# Fitting a minibinder to a PadR-family regulator

The site on this target, a transcription regulator with a PadR N-terminal domain, mixes aromatic and aliphatic side chains with hydroxyls and charges. A binder has to cover the greasy surface without burying polar groups that then have no partner.

Target sequence: MSSTRLLILGVLLKRQPIHGYDVRKELEIWHTGKWANIAYGSIYFALNKMASEGLAETISPEQIIENKKGPARIAYQVTEKGRQEFERLLDKAIWEYKPEFDSFHIALMFMNRISKDHLLGAFRHRINLLRADIESFKATADFNLFPVNSPHYLSENLRLFSARLEAELQWIEGMVGKLEQGLLF

Starting binder, 65 residues with three helices: GEEEELAALEQAKQTSVGMMRAALFFLPDDPRSPEGRRLQRIVDELARAAPRERLRTLARLAREQ

Computed backbone of the complex, before any changes:
Amino acid sequence: MSSTRLLILGVLLKRQPIHGYDVRKELEIWHTGKWANIAYGSIYFALNKMASEGLAETISPEQIIENKKGPARIAYQVTEKGRQEFERLLDKAIWEYKPEFDSFHIALMFMNRISKDHLLGAFRHRINLLRADIESFKATADFNLFPVNSPHYLSENLRLFSARLEAELQWIEGMVGKLEQGLLF
Amino acid sequence: GEEEELAALEQAKQTSVGMMRAALFFLPDDPRSPEGRRLQRIVDELARAAPRERLRTLARLAREQ
């Protein structure tokens, strides 16, 4: 929820005035559902709520003369209160430490209810997905999109993502070994 | 088998390129500048390349810089 608001405010600050449809399309093109846990169905609700809270304001179709041949669409821009909220949420995001656990962690509590062969199948499947992600994020992060003498921070987010997955890969490969040796059950 | 591996690699490409698109979007530079257009073309080529061909695509793009 706060991650969705932070990201939407960032998009507004960069591209305002912008229609809500285009905000959603940018987040979809970036595949933020996969790396930022964005629920695309919540974006319009979030925009409307931010407008009702005075963080954003709507621009009527009559004020957008270049769009009078297209369908009327609501455009948004950020208010001064919205700028302050962006800064607050960004600061909160940098300082906050909240390890997140998903249903996989919960499933590990119940490993004794799952057959060895089923666990091995599931873990090997997960290993293949982890390896694909690690390979892709490393390749994308290692490709320098900028001149050699212009270092940029942009690849570091991708490097962090792959580093976290490498730790999980090491752990789950060990689990497959333990299961194959009968050490867990 | 190989179809599942290719699907996983394609999804991983979409996700990592999507993150890079977001990063480029938030750069302060004008995306319509020559540098902004160059970066967008590179990312578009990476998105279109088949997953197993990405290394050749990256090597070619690196030489053109």

All structures and binding outcomes here come from computation, not experiment. Mutations are always in the binder, and each trial is compared with the baseline, the best design up to that point.

## Trial 1

In helix 1, S16 hydrogen-bonds to target S136 and T140 and touches F137. What follows from S to Y at position 16?

Prediction: Binding is essentially unchanged. Y16 keeps only the F137 contact, so the serine's hydrogen bonds appear dispensable here. The starting design remains the baseline.

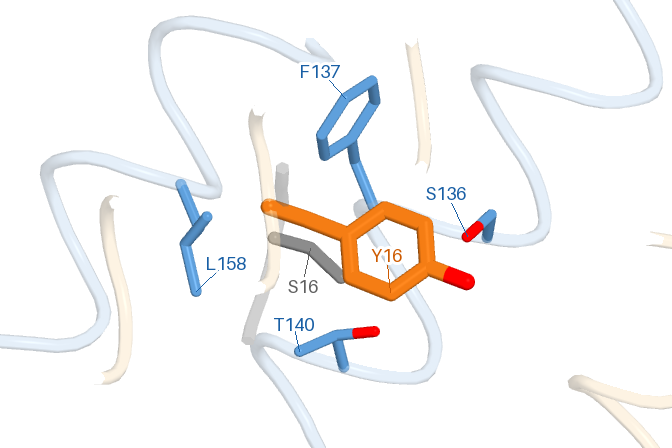
S to Y at position 16, with the old side chain gray, the new one orange, and target S136, F137 and T140 blue. Only one of the repeated predictions is pictured each time, with dashes for its possible hydrogen bonds; the discussion ignores those that don't recur across predictions.

## Trial 2

T15, in helix 1, rests against target W35 and F137. How does T to V at position 15 fare?

Prediction: The mutation is harmless but is not kept. V15 holds both contacts and adds target K34, suggesting that the shared branched shape matters more than the hydroxyl.

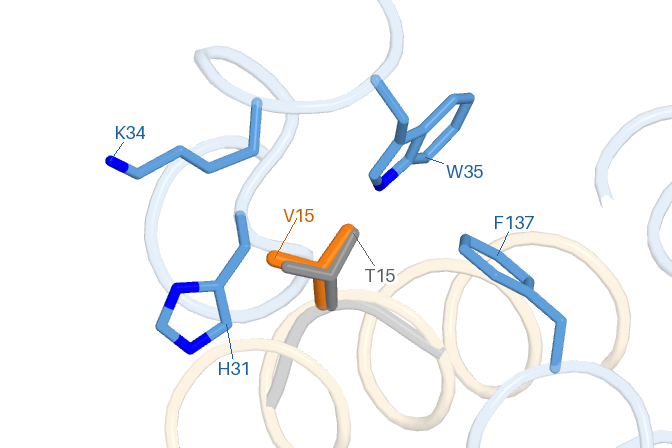
T to V at position 15, near target K34, W35 and F137.

## Trial 3

Binder L9 touches target A132, while S16 bonds to target S136 and T140. What about L to Q at position 9 with S to V at position 16?

Prediction: The pair scores level with the baseline. Q9 only grazes A132, and V16 lies against target S136, F137 and T140. Packing may substitute for the lost hydrogen bonds.

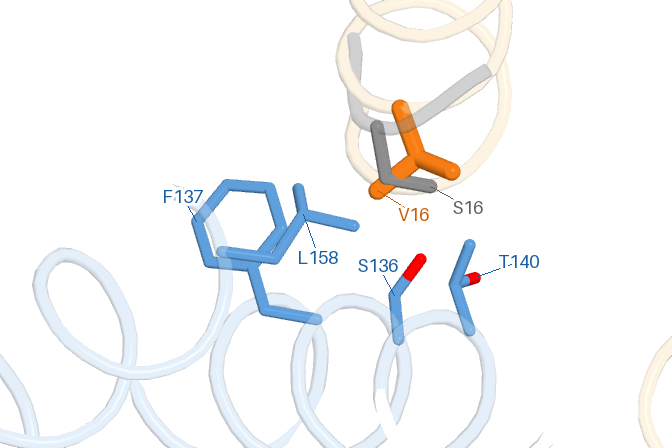
S to V at position 16, near target S136, F137 and T140.

## Trial 4

In helix 1, M19 contacts target W35, F137, N157 and L158, and A23 meets L154. What happens with M to F at position 19 and A to F at position 23?

Prediction: Binding stays about the same. F19 trades target F137 for L154, and F23 adds Y153. This hydrophobic patch seems to accommodate rings without rewarding them.

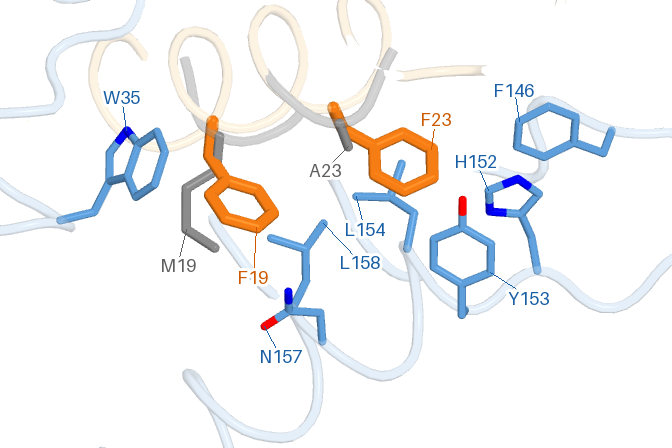
M to F at position 19 and A to F at position 23, near target W35, Y153 and L154.

## Trial 5

L27, in the loop after helix 1, touches target F146 and L154, and its backbone bonds to target K14. What does L to N at position 27 do?

Prediction: The modelled interface improves, and this becomes the baseline. N27 retains only the F146 contact, while binder A8 and R21 reach target L129 and I29. These shifts offer no clear explanation for the gain.

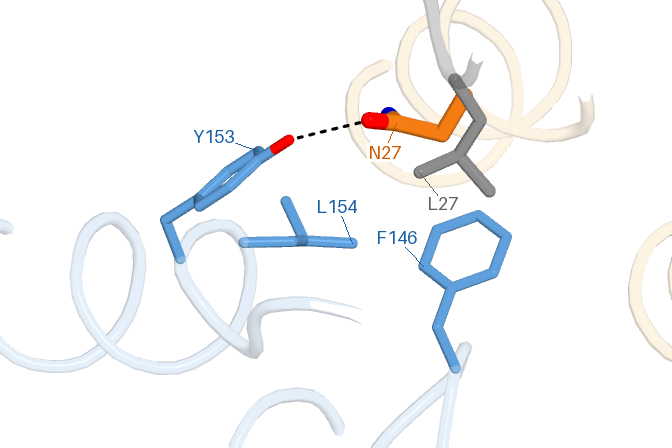
L to N at position 27, near target F146, Y153 and L154.

## Trial 6

L6, in helix 1, has no stable target contact, and R54, in helix 3, hydrogen-bonds to target S136. What comes of L to I at position 6 with R to F at position 54?

Prediction: Binding is greatly improved, and both mutations join the baseline. I6 stays clear of the target, while F54 just brushes S136 and T140. Removing a charge from the interface edge or steadying the binder's fold might help, but neither mutation is tested alone.

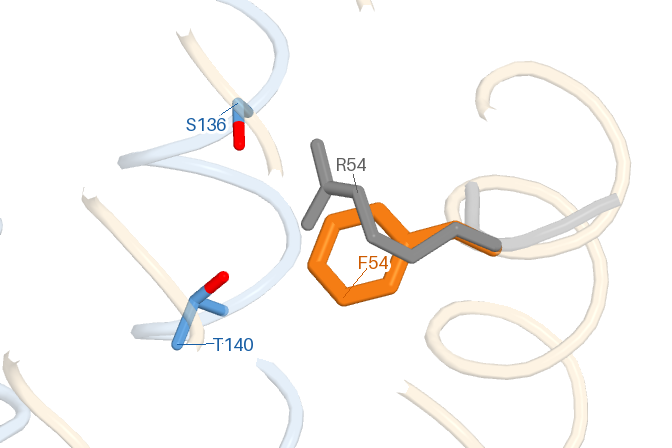
R to F at position 54, near target S136 and T140.

## Trial 7

F25, late in helix 1, contacts target V11, K14, R15, E26 and W30; L39, in helix 2, meets target F146. How do F to W at position 25 and L to A at position 39 compare?

Prediction: They make little difference. W25 adds target I18 and a hydrogen bond to the V11 backbone, while A39 touches target L145 and F146. Either both are tolerated or their effects cancel.

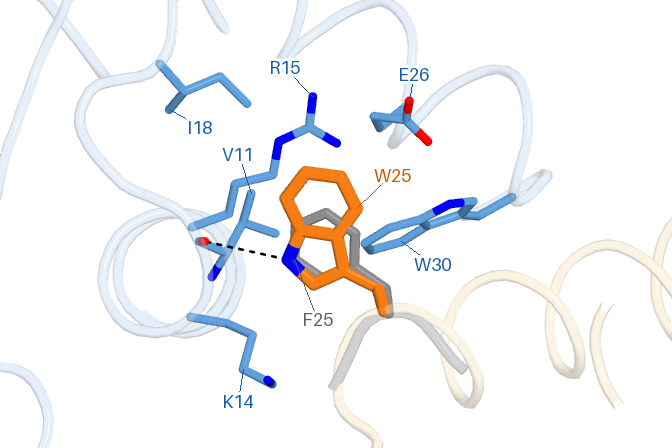
F to W at position 25, near target V11, K14, R15 and W30.

## Trial 8

In the current baseline, N27 touches target F146 and makes a backbone bond to target K14. What about N to F at position 27?

Prediction: The design is about as likely to bind, by the model. F27 keeps the F146 contact without the bond. Since a ring does as well as an amide, polarity alone is unlikely to explain trial 5.

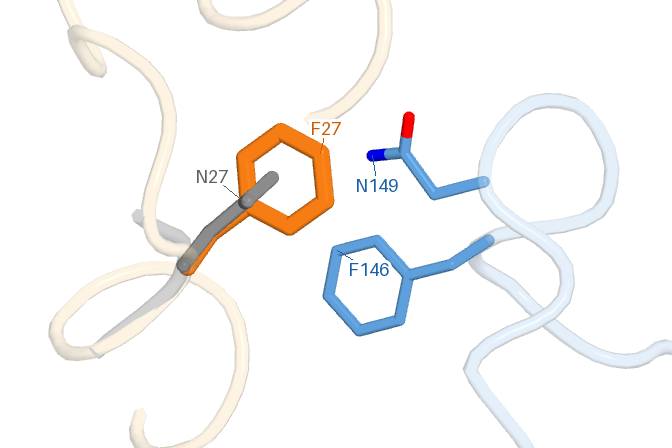
N to F at position 27, near target F146 and N149.

## Trial 9

E35, in helix 2, has no lasting target contact. The terminal Q65 touches target F143 and bonds to the backbone of F143 and N144. What follows from E to Q at position 35 and Q to R at position 65?

Prediction: Binding is much as before. Q35 skims target P147, and R65 bonds to the backbone of target N144, L145 and F146. One set of polar contacts probably just replaces another.

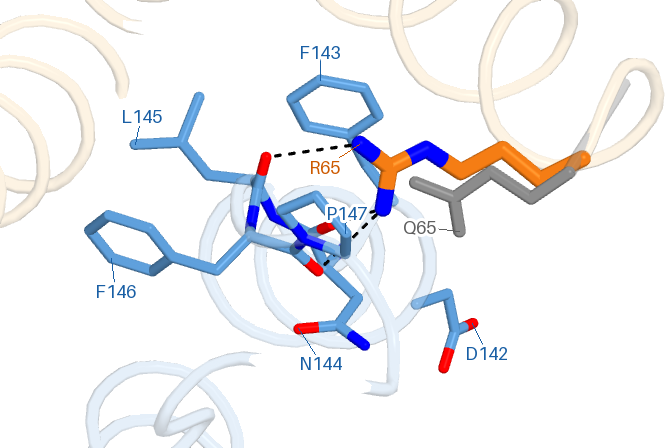
Q to R at position 65, near target F143, N144, L145 and F146.

## Trial 10

In helix 1, A8 sits against target N128 and L129, and K13 lightly touches S136. What happens with A to V at position 8 and K to L at position 13?

Prediction: The modelled interface deteriorates sharply. V8 keeps only L129, and L13 presses against S136. Binder E4 loses its backbone bond to target N128, and M19 and M20 lose target L154. Added bulk at position 8 may displace the helix, though losing the lysine could also be responsible.

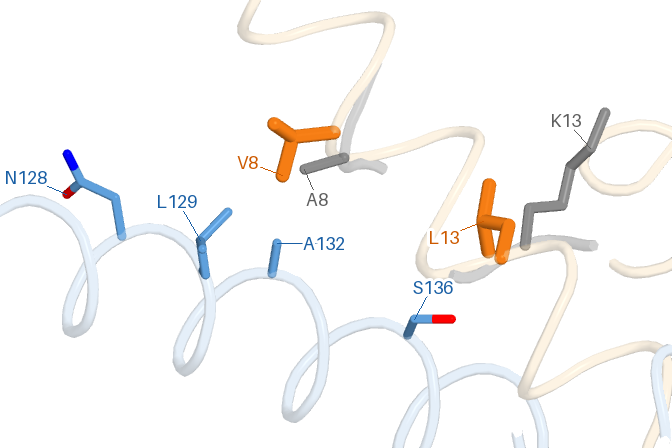
A to V at position 8 and K to L at position 13, near target N128, L129 and S136.

## Trial 11

In helix 2, I42 lies against target F143, which L46 only grazes. What is the effect of I to L at position 42 and L to I at position 46?

Prediction: The exchange is harmless. Both new residues contact F143, whose ring apparently accepts either aliphatic shape.

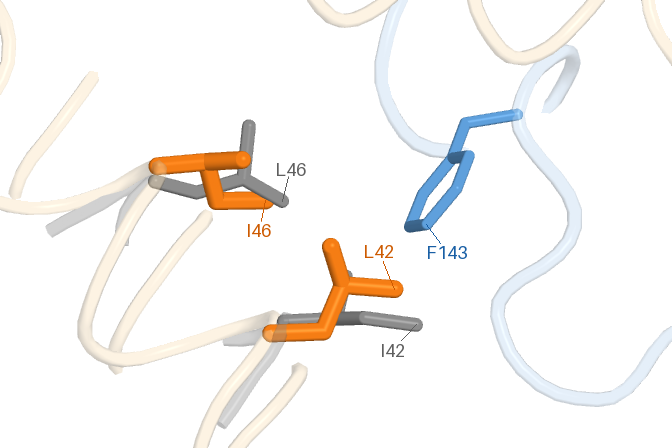
I to L at position 42 and L to I at position 46, beside target F143.

## Trial 12

Loop residue N27 touches target F146 and bonds through its backbone to target K14, which P28 brushes. How do N to E at position 27 and P to A at position 28 fare?

Prediction: They score alongside the baseline. E27 keeps F146, and the K14 bond moves to A28. Unlike proline, alanine has a backbone NH and more freedom to bend, which may let the loop adjust.

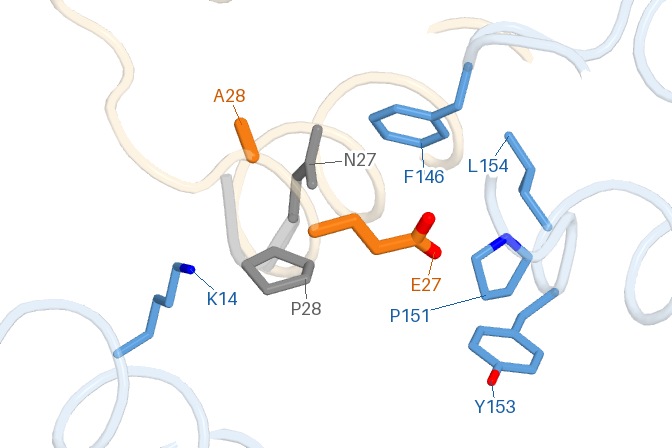
N to E at position 27 and P to A at position 28, near target K14 and F146.

## Trial 13

In helix 1, Q11 and K13 make only glancing contact with target K34 and S136, respectively. What about Q to M at position 11 with K to S at position 13?

Prediction: Binding is greatly reduced. The new residues make the same faint contacts, but binder A12 loses its backbone bond to target S136, M19 loses target L154, and M20 loses target F143. Trial 10 also removes K13, so the lysine may matter, although neither trial isolates it.

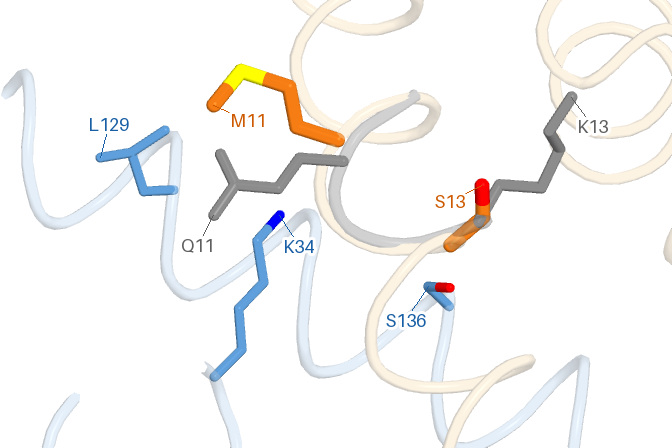
Q to M at position 11 and K to S at position 13, near target K34 and S136.

## Trial 14

D29, in the loop after helix 1, makes no consistent target contact. What does D to Y at position 29 do?

Prediction: Binding is effectively unchanged. Y29 also stays off the target, which probably explains why such different chemistry is tolerated.

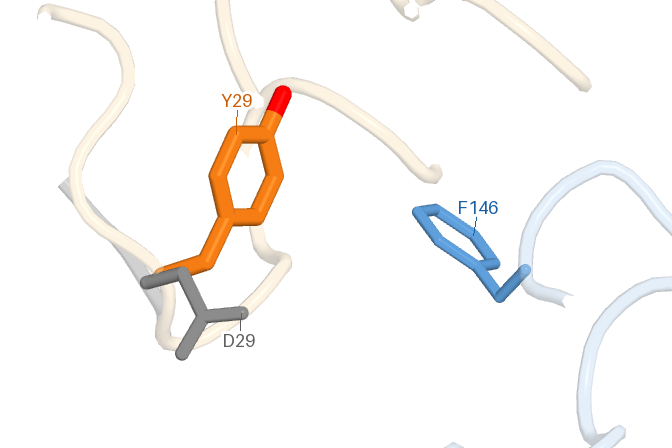
D to Y at position 29, with target F146.

## Trial 15

Binder A12 nestles against target A132 and D133, with a backbone bond to S136; F54 skims target S136 and T140. What comes of A to S at position 12 and F to P at position 54?

Prediction: The design is far less likely to bind, by the model. S12 gains a hydrogen bond to D133 but loses A132, and P54 loses touch with the target. Proline may disrupt helix 3, or the hydroxyl may spoil a close fit; the two cannot be separated.

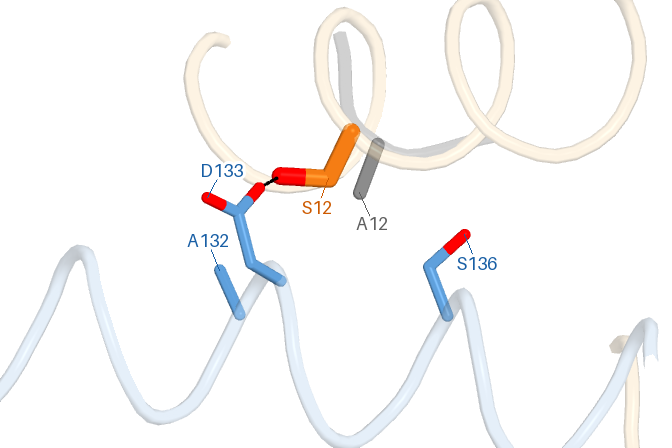
A to S at position 12, near target A132, D133 and S136.

## Trial 16

L24, in helix 1, contacts target L145 and F146, while D29 stays off the target. What follows from L to I at position 24 and D to Q at position 29?

Prediction: The pair is neutral. I24 preserves both contacts, as might be expected of a similar hydrophobe, and Q29 only just reaches target K14.

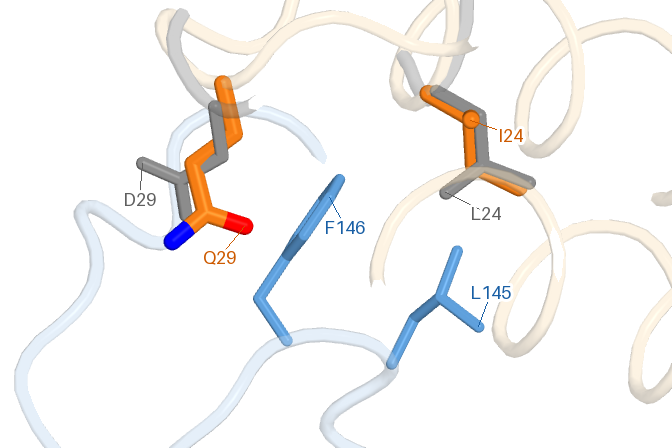
L to I at position 24 and D to Q at position 29, near target L145 and F146.

## Trial 17

In helix 1, M20 spans target T140, F143, L145 and L154, and F26 fits among target L7, G10, V11, K14 and W30. What happens with M to L at position 20 and F to W at position 26?

Prediction: The design scores below the baseline. L20 loses F143 and L154. W26 bonds to the G10 backbone but loses L7 and V11. Leucine may lack methionine's reach, or tryptophan may be too large to seat fully.

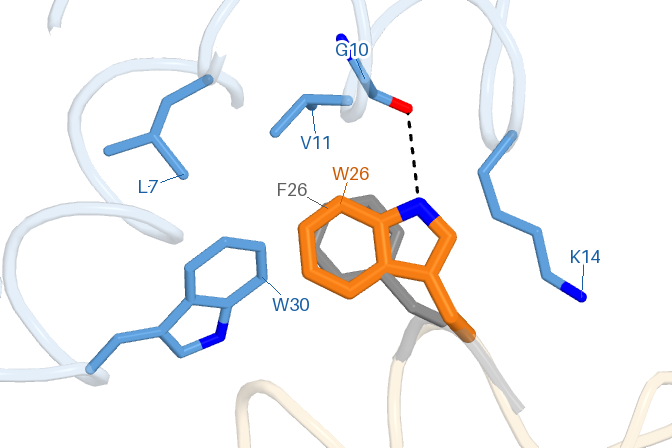
F to W at position 26, near target L7, G10, V11, K14 and W30.

## Trial 18

L58, in helix 3, rests against target A139, T140 and F143. How does L to K at position 58 fare?

Prediction: The mutation is very harmful. K58 bonds to the A139 backbone and still touches F143, but loses T140, while binder M19 and M20 lose target L154. A hydrogen bond probably cannot repay the cost of putting a charge in this largely nonpolar patch.

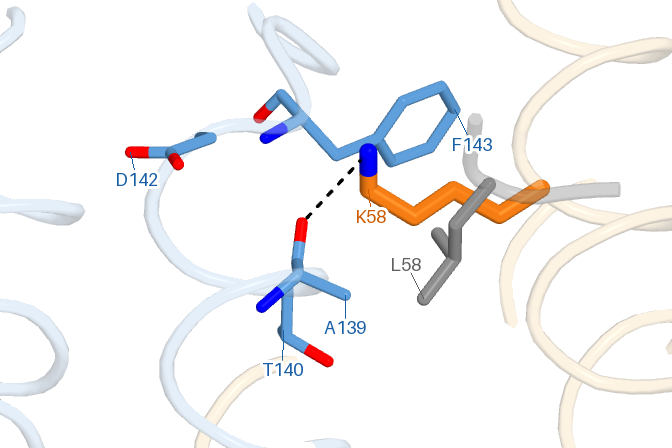
L to K at position 58, near target A139, T140 and F143.

## What this target wants

The best design comes from trial 6 and carries L to I at position 6, L to N at position 27 and R to F at position 54. Its predicted binding is far better than the start's, and its interface is modelled with confidence.

Final sequence: GEEEEIAALEQAKQTSVGMMRAALFFNPDDPRSPEGRRLQRIVDELARAAPREFLRTLARLAREQ

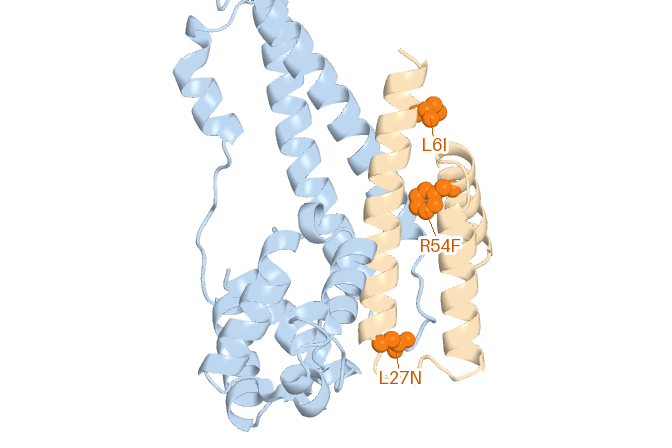
The final complex, with the target pale blue, the binder pale orange and side chains that differ from the start as orange spheres.

The predictions favor a mostly hydrophobic interface carried by helix 1. Small binder residues A8 and A12 lie against the target helix running through N128 to S136. Binder M19 and M20 reach toward target L154, and aromatic residues at positions 25 and 26 meet target V11, K14 and W30. Aliphatic side chains at binder positions 24, 42 and 58 cover target F143, L145 and F146.

The model tolerates variety at binder positions 15, 16, 27 and 29, although it prefers N to L at position 27. It favors I6 and F54 as a pair.

The clearest thing to avoid is lysine at position 58. Paired mutations also argue, less certainly, against replacing K13, enlarging A8 or A12, putting proline in helix 3, or combining L20 with W26. No trial that gives a mutated residue a new hydrogen bond improves predicted binding, so the predictions favor preserving the close nonpolar fit.